# Nanobody replacements against a bacterial DUF4160 protein

The target is a bacterial DUF4160 domain-containing protein.

Target sequence: MRIINIHSPDIKQYQEFYTMPIIARFYGIIIKMFFIQSEHQPPHFHAIYGEYNAIFAIESLEMIEGDLPKRAYAFIAEWAQEHQQELLDMWNTQEFKQLPGLE

Starting nanobody, numbered sequentially along the chain: QVQLVESGGGLVQPRGSLRLSCAASGFTISDYIVSWYRQAPGKEREMVSTISPRRGRTNYSDSVKGRFTISRDNAKNTVYLHMNSLKPEDTAVYYCNAKYYRGSPWGQGTQVTVSS

The predicted pose of the binder on its target:
Amino acid sequence: MRIINIHSPDIKQYQEFYTMPIIARFYGIIIKMFFIQSEHQPPHFHAIYGEYNAIFAIESLEMIEGDLPKRAYAFIAEWAQEHQQELLDMWNTQEFKQLPGLE
Amino acid sequence: QVQLVESGGGLVQPRGSLRLSCAASGFTISDYIVSWYRQAPGKEREMVSTISPRRGRTNYSDSVKGRFTISRDNAKNTVYLHMNSLKPEDTAVYYCNAKYYRGSPWGQGTQVTVSS
Repeated sequence: MRIINIHSPDIKQYQEFYTMPIIARFYGIIIKMFFIQSEHQPPHFHAIYGEYNAIFAIESLEMIEGDLPKRAYAFIAEWAQEHQQELLDMWNTQEFKQLPGLE
Repeated sequence: QVQLVESGGGLVQPRGSLRLSCAASGFTISDYIVSWYRQAPGKEREMVSTISPRRGRTNYSDSVKGRFTISRDNAKNTVYLHMNSLKPEDTAVYYCNAKYYRGSPWGQGTQVTVSS
């Protein structure tokens, strides 16, 4: 396996991908929002729980990619419903803010 | 194998009341977002009301606020829509939907007709 050269012209792209902000944390779940350059992707957020990774559409609140244990899904759905407008606003304005976790 | 079954629709006079039921089987309804939608002829399906998992926080479209109430009975695994002060514009097929983690099941719908 070759070691990646850190002087490659793609270093900025790697840094943006790995440094995307955490929007919320609760019950071992991490919520992130990525502004990756897919201009046709609907507003979405990522939910990370241990080794599980899932993508939720903000407008429908449906899990559109990935998988999660049933309990983690239920917590994320409750949280996302409560914060749906804030998530949409954040996506549309490109201004990241931390949101409260689920009580 | 998961299912939602709506019931309780019918013909009602203006200013009347009706209660719709959304009975779930194959899953615990309180673990998921459950919503009532409606679709009138020639119109798009629109959200009416929603209830959150766990604590049951509710939300309503502006057109039904103050007239409709969503509730959940966990022992019966059922979500209700209590409709009061009904108007002709409430005439629609009403659908129940759950955001289940392996799909989003819909019921078959129940017709509500408010006639003058």

Every structure and binding outcome here comes from computation rather than experiment.

Mutant 1. The predicted affinity of the I33T variant, set against the starting design as baseline, comes out far behind. The binder's I33, in CDR1, rests against target L61, A77 and Q81, and with threonine there the complex cannot be modelled reliably. A smaller, more polar side chain probably covers this largely nonpolar patch poorly.

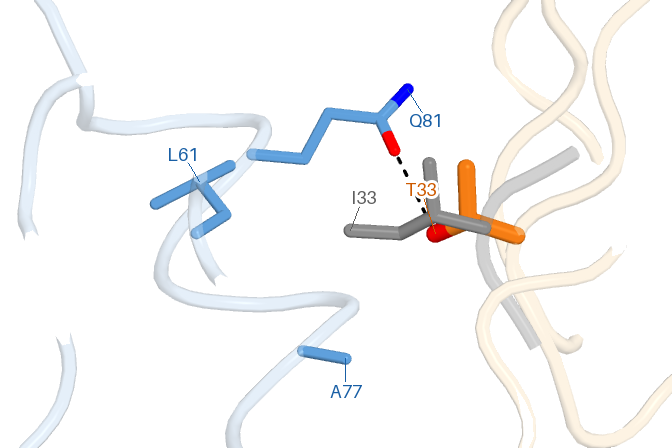
The I33T site, with the old side chain in gray, the new one in orange, and target L61, A77 and Q81 in blue. Here and below, any dashes link polar atoms that lie close in one sampled model; the text follows the consensus of the predictions, so the two can differ.

Mutant 2. The binder bearing S52T+K99R is predicted to engage the target far less tightly than the baseline does. Its S52, in CDR2, only grazes target E78 and Q81, whereas its K99, in CDR3, makes a salt bridge to target E62 and a backbone hydrogen bond to target Y73. Both replacements are conservative, yet no dependable binding mode emerges, and this pair alone cannot show which is responsible.

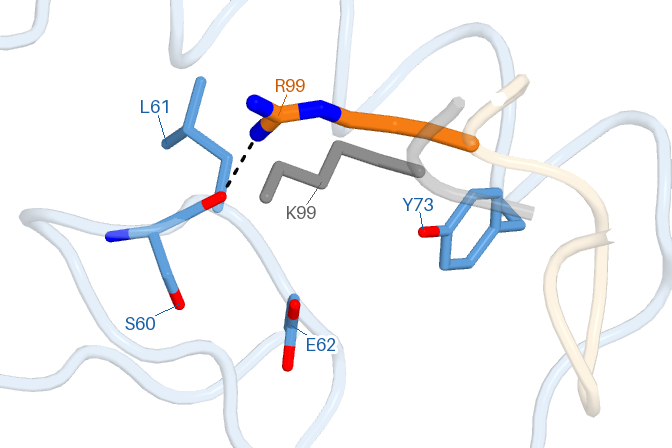
K99R beside target S60, L61, E62 and Y73.

Mutant 3. With R54Y+Y101M applied, predicted binding is sharply reduced. In the baseline, R54 of CDR2 lies against target F75, pairs with target E78 and hydrogen bonds to the target backbone at E103, while Y101 of CDR3 leans on target K70 and Y73. The mutant gives up both a charge and a ring at these sites, and its placement is too uncertain to separate their effects.

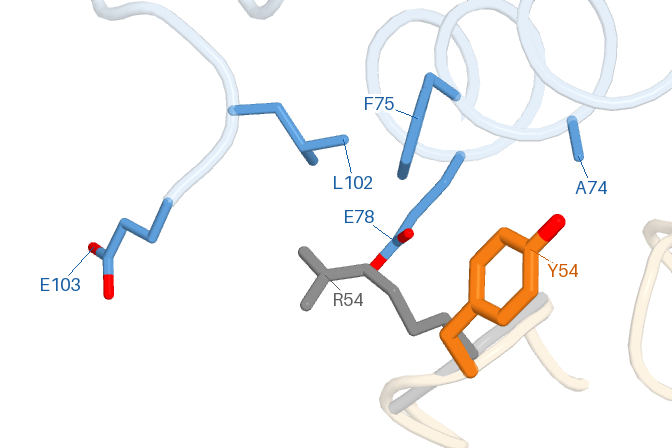
R54Y, laid onto the earlier design's pose, near target F75, E78 and E103.

Mutant 4. Here is what S30K does to this binder: it leaves computed affinity about unchanged. Neither serine nor lysine at this CDR1 position keeps a lasting contact with the target. Elsewhere, binder Y101 trades target K70 for M63, and binder R55 loses its salt bridge to target E103. These shifts bring no clear advantage, so the replacement is not kept.

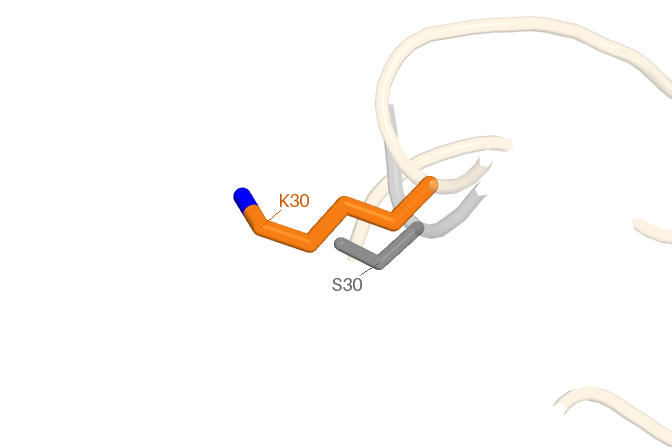
S30K, with no target residue close enough to be drawn.

Mutant 5. Set against the baseline, the modelled affinity of Y101F comes out behind. Phenylalanine retains the ring that meets target K70 and Y73 and lacks only the hydroxyl, yet the mutant finds no convincing fit. A polar group may be useful here, although the baseline contacts show no hydrogen bond that would explain the loss.

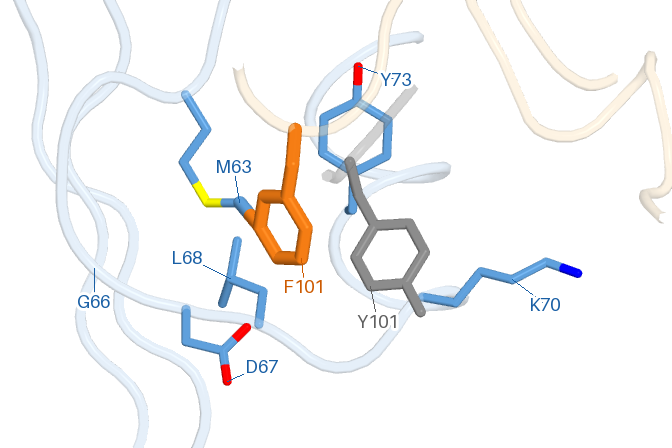
Y101F among target M63, D67, L68, K70 and Y73.

Mutant 6. The binder carrying S104E is expected to hold the target less tightly than the baseline does. Its S104, in CDR3, hydrogen bonds to target E62. Glutamate would replace that hydrogen bond donor with a negative charge beside another negative charge. Repulsion is a plausible cause, though the mutant yields no trustworthy structure in which to check it.

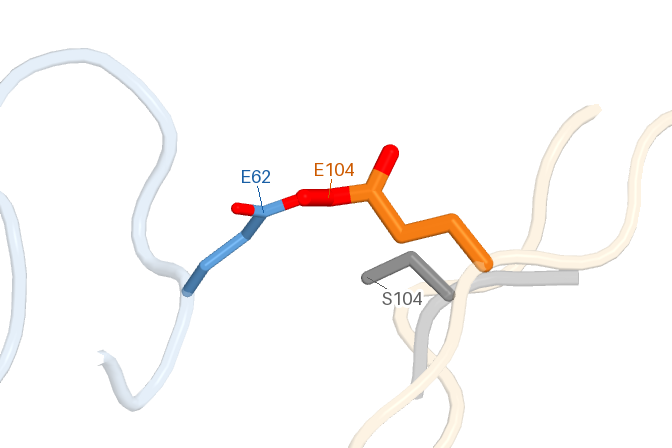
S104E next to target E62.

Mutant 7. With P53N in place, computed binding is reduced. The binder's P53 sits against target E78, while the asparagine version has no well-defined position on the target. Proline offers a compact nonpolar surface and restricts the backbone, so replacing it may loosen the shape of CDR2 as well as disturb a contact.

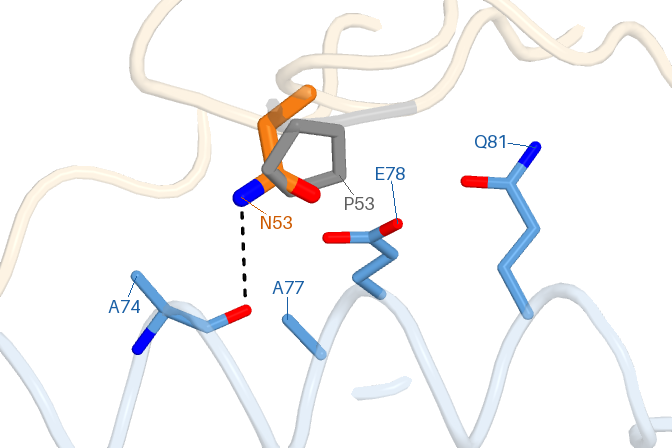
P53N facing target A74, A77, E78 and Q81.

Mutant 8. What I33L does to this binder is raise its predicted affinity. Leucine keeps the contacts with target L61 and Q81 and gives up A77, while its backbone gains a hydrogen bond to target Y73. Binder P53 now reaches target A74, and binder R57 and Y100 add hydrogen bonds to target Q81 and L68, respectively. In exchange, binder R55 loses target E82, and binder Y101 leaves target K70 and Y73. Moving the side chain's branch point probably lets the loops settle differently while preserving nonpolar bulk. I33L joins the baseline.

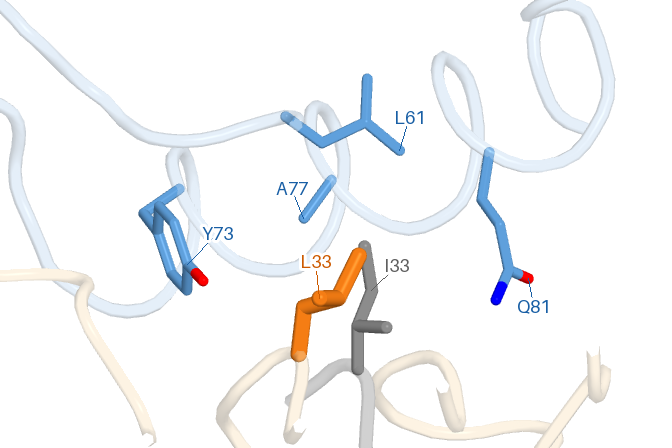
I33L with target L61, Y73, A77 and Q81.

Mutant 9. The computed affinity of R55Y falls far behind that of the new baseline. The binder's R55, in CDR2, runs along target E78 and forms a salt bridge with it. Tyrosine leaves the complex without a reliable arrangement, perhaps because a rigid, neutral ring suits this acidic area less than a flexible, positive side chain does.

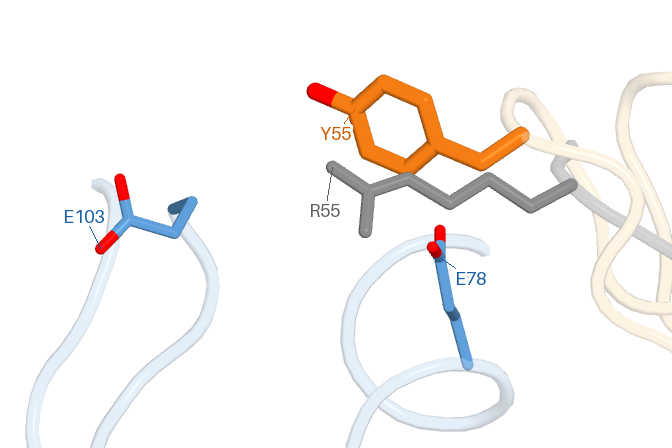
R55Y near target E78 and E103.

Mutant 10. The binder bearing R55G is modelled as engaging the target much less tightly than the baseline. Glycine removes the side chain that meets target E78, and again no credible complex results. Since both a large ring and no side chain fare badly, crowding alone is an unlikely explanation. Arginine's reach and polar tip probably matter in themselves.

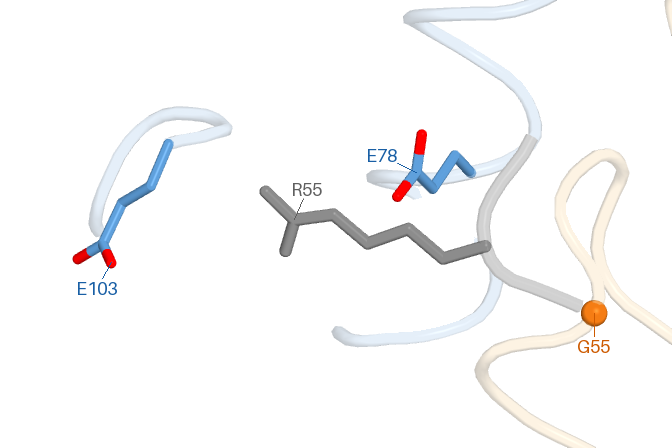
R55G, superimposed on the earlier design's pose, with target E78 and E103.

Mutant 11. With R102G applied, binding is predicted to weaken. In this baseline, R102 of CDR3 touches target I64, whereas glycine makes no consistent contact. Binder L33 also loses its backbone hydrogen bond to target Y73, although binder Y101 gains a hydrogen bond to the target backbone at L68. Lost packing and a floppier loop could both contribute, and arginine stays.

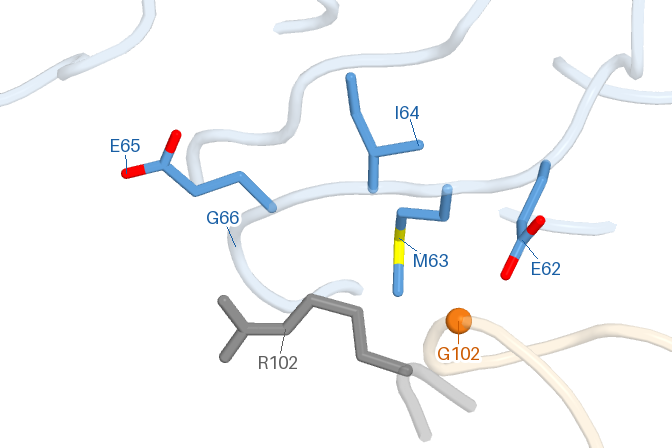
R102G alongside the target stretch from E62 to G66.

Mutant 12. The effect of R54I on this binder is to raise modelled affinity. Arginine contacts target F75 and forms a salt bridge with target E78. Isoleucine touches both, adds target A74 and hydrogen bonds to E78 through its backbone. Binder S52 also gains a hydrogen bond to that glutamate, and binder R55 exchanges its salt bridge for a backbone hydrogen bond. It seems that isoleucine suits the nonpolar face of the target helix while the surrounding loop satisfies the charge. R54I is carried forward.

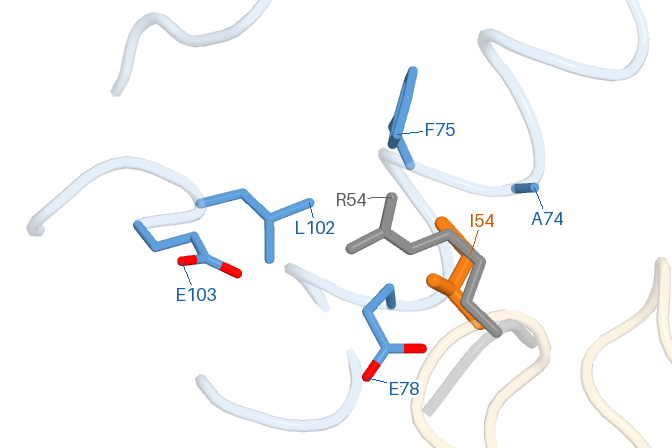
R54I with target A74, F75, E78 and L102.

Mutant 13. The predicted affinity of L33G+N59Y comes out far behind the baseline's. Binder L33 contacts target L61, Y73 and Q81, and N59 of CDR2 rests on that same glutamine and hydrogen bonds to its backbone. With both changed, the binder cannot be placed with confidence. Losing leucine's bulk fits the result for I33T, but the larger side chain at position 59 may also hurt.

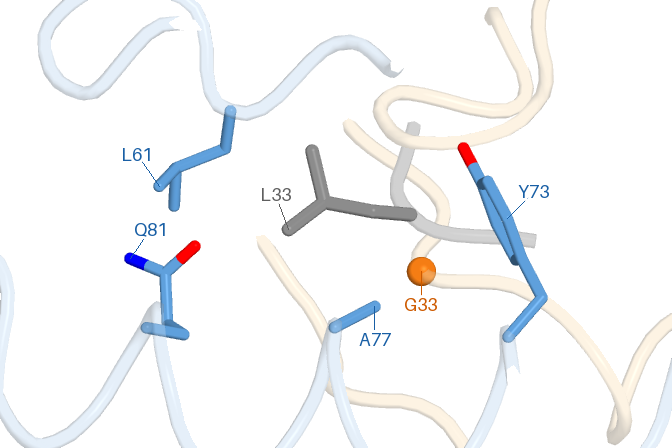
L33G opposite target L61, Y73, A77 and Q81.

Mutant 14. The binder with S52T is expected to engage the target about as tightly as the baseline does. Threonine preserves the hydroxyl and the hydrogen bond to target E78 and adds contact with target Q81, while binder R57 loses its backbone hydrogen bond to that glutamine. Serine stays. This tolerance points toward K99R as the trouble in mutant 2, though the baseline has changed since then.

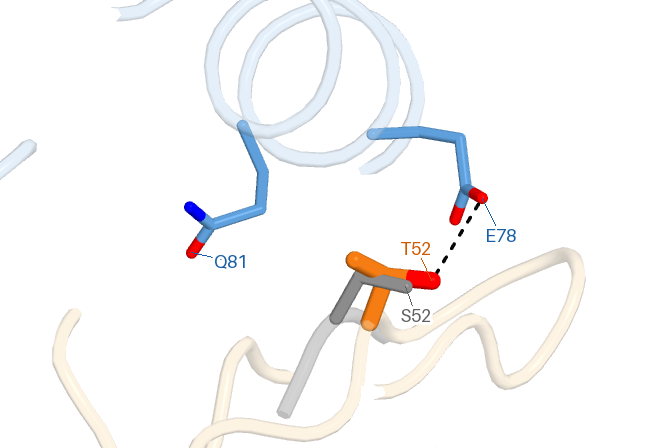
S52T beside target E78 and Q81.

Mutant 15. With Y32T applied, computed binding is enhanced. The CDR1 tyrosine lies against target Y73, whereas threonine has no stable partner. Binder Y101 now settles onto target K70 and Y73, and binder S104 hydrogen bonds to target E62. Binder I54 stops packing against target E78, binder K99 loses its salt bridge to target E62, and binder Y100 loses its hydrogen bond to target L68. The benefit is probably indirect, with the smaller residue leaving room for CDR3. Y32T enters the baseline.

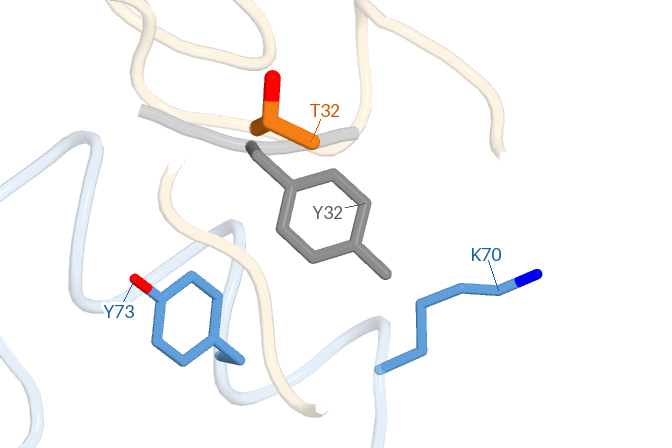
Y32T near target K70 and Y73.

Mutant 16. Here is what P53K does: it lowers predicted affinity steeply. Proline now nestles against target A74, A77 and E78, while lysine offers only a backbone hydrogen bond to E78. Binder I54 and K99 pick up contacts, but binder L33 leaves target L61, and binder T50 and R57 lose their hydrogen bonds to target Q81. Together with P53N, this suggests that the alanine patch prefers a compact, rigid, nonpolar partner.

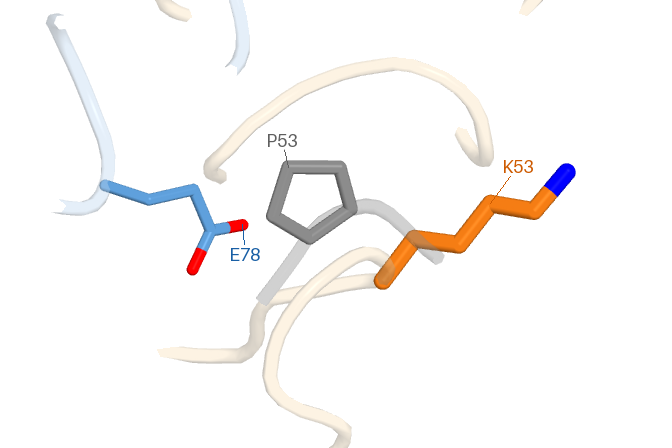
P53K and target E78, with the old binder laid onto the new pose.

Mutant 17. The modelled affinity of S30K+Y101S comes out ahead of the baseline's. Binder S30 has no regular contact, but the backbone of K30 hydrogen bonds to target K70, even as its positive charge sits near target R71. Binder Y101 covers target P69, K70 and Y73, which serine merely brushes. Within CDR1, T28 gains hydrogen bonds to target K70, and D31 forms a salt bridge with target R71. Some contacts with target E78 and Q81 are lost. The smaller serine may let CDR1 approach, but neither replacement is tested alone on this baseline, and S30K makes little difference in mutant 4. Both are kept.

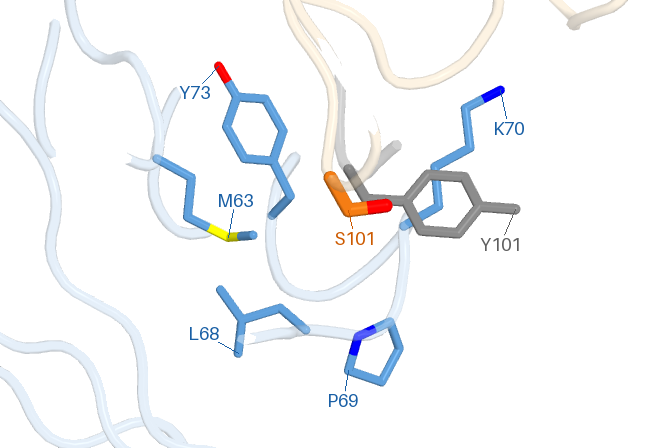
Y101S with target M63, L68, P69, K70 and Y73.

Mutant 18. The binder bearing I54R is predicted to engage the target far less tightly than the baseline does. Restoring arginine brings back the salt bridges from binder positions 54 and 55 to target E78. However, position 54 loses its contact with target A74 and its backbone hydrogen bond to E78, and binder T28 and K30 lose their hydrogen bonds to target K70. As in mutant 12, a close fit against the helix appears to be worth more than extra charge pairs, so isoleucine stays.

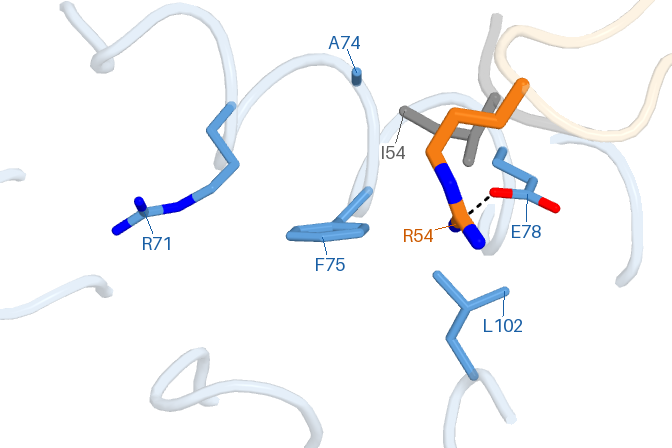
I54R among target R71, A74, F75, E78 and L102.

The best design overall is mutant 17, which carries S30K+Y32T+I33L+R54I+Y101S. Its interface is modelled with confidence, and it is predicted to bind far better than the starting nanobody.

Final sequence: QVQLVESGGGLVQPRGSLRLSCAASGFTIKDTLVSWYRQAPGKEREMVSTISPIRGRTNYSDSVKGRFTISRDNAKNTVYLHMNSLKPEDTAVYYCNAKYSRGSPWGQGTQVTVSS

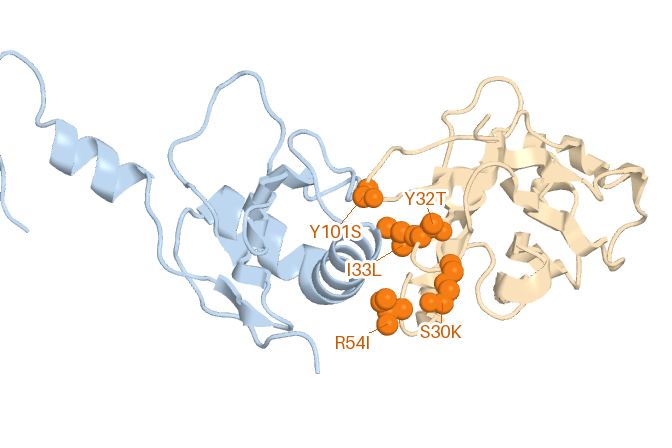
The whole final complex, with the target in pale blue, the binder in pale orange and the side chains that differ from the start as orange spheres.

The predictions favor a binder whose CDR2 fits closely against the target helix at A74, F75, A77 and E78. That calls for proline at binder position 53 and a nonpolar isoleucine at 54, with target E78 held by a small hydroxyl residue at 52 and by the loop's backbone. Arginine is favored at binder position 55, where it reaches target L102 and E103. Nearby, binder T50 hydrogen bonds to target Q81 and binder R57 pairs with target E82, although neither is varied here.

In CDR1, the models prefer leucine at position 33 against target L61, and threonine over tyrosine at 32. Binder T28, D31 and the backbone of K30 supply polar partners for target K70 and R71. In CDR3, they favor a small hydrogen bond donor at 104 for target E62, arginine over glycine at 102, and probably lysine at 99. Binder position 101 seems to depend on its surroundings, and serine there is supported only together with K30.

The predictions argue against shrinking binder position 33, putting polar side chains in place of P53, exchanging R55 for tyrosine or glycine, and setting an acidic residue beside target E62. They also disfavor arginine at binder position 54, where a salt bridge appears to come at the cost of nonpolar fit and backbone hydrogen bonds.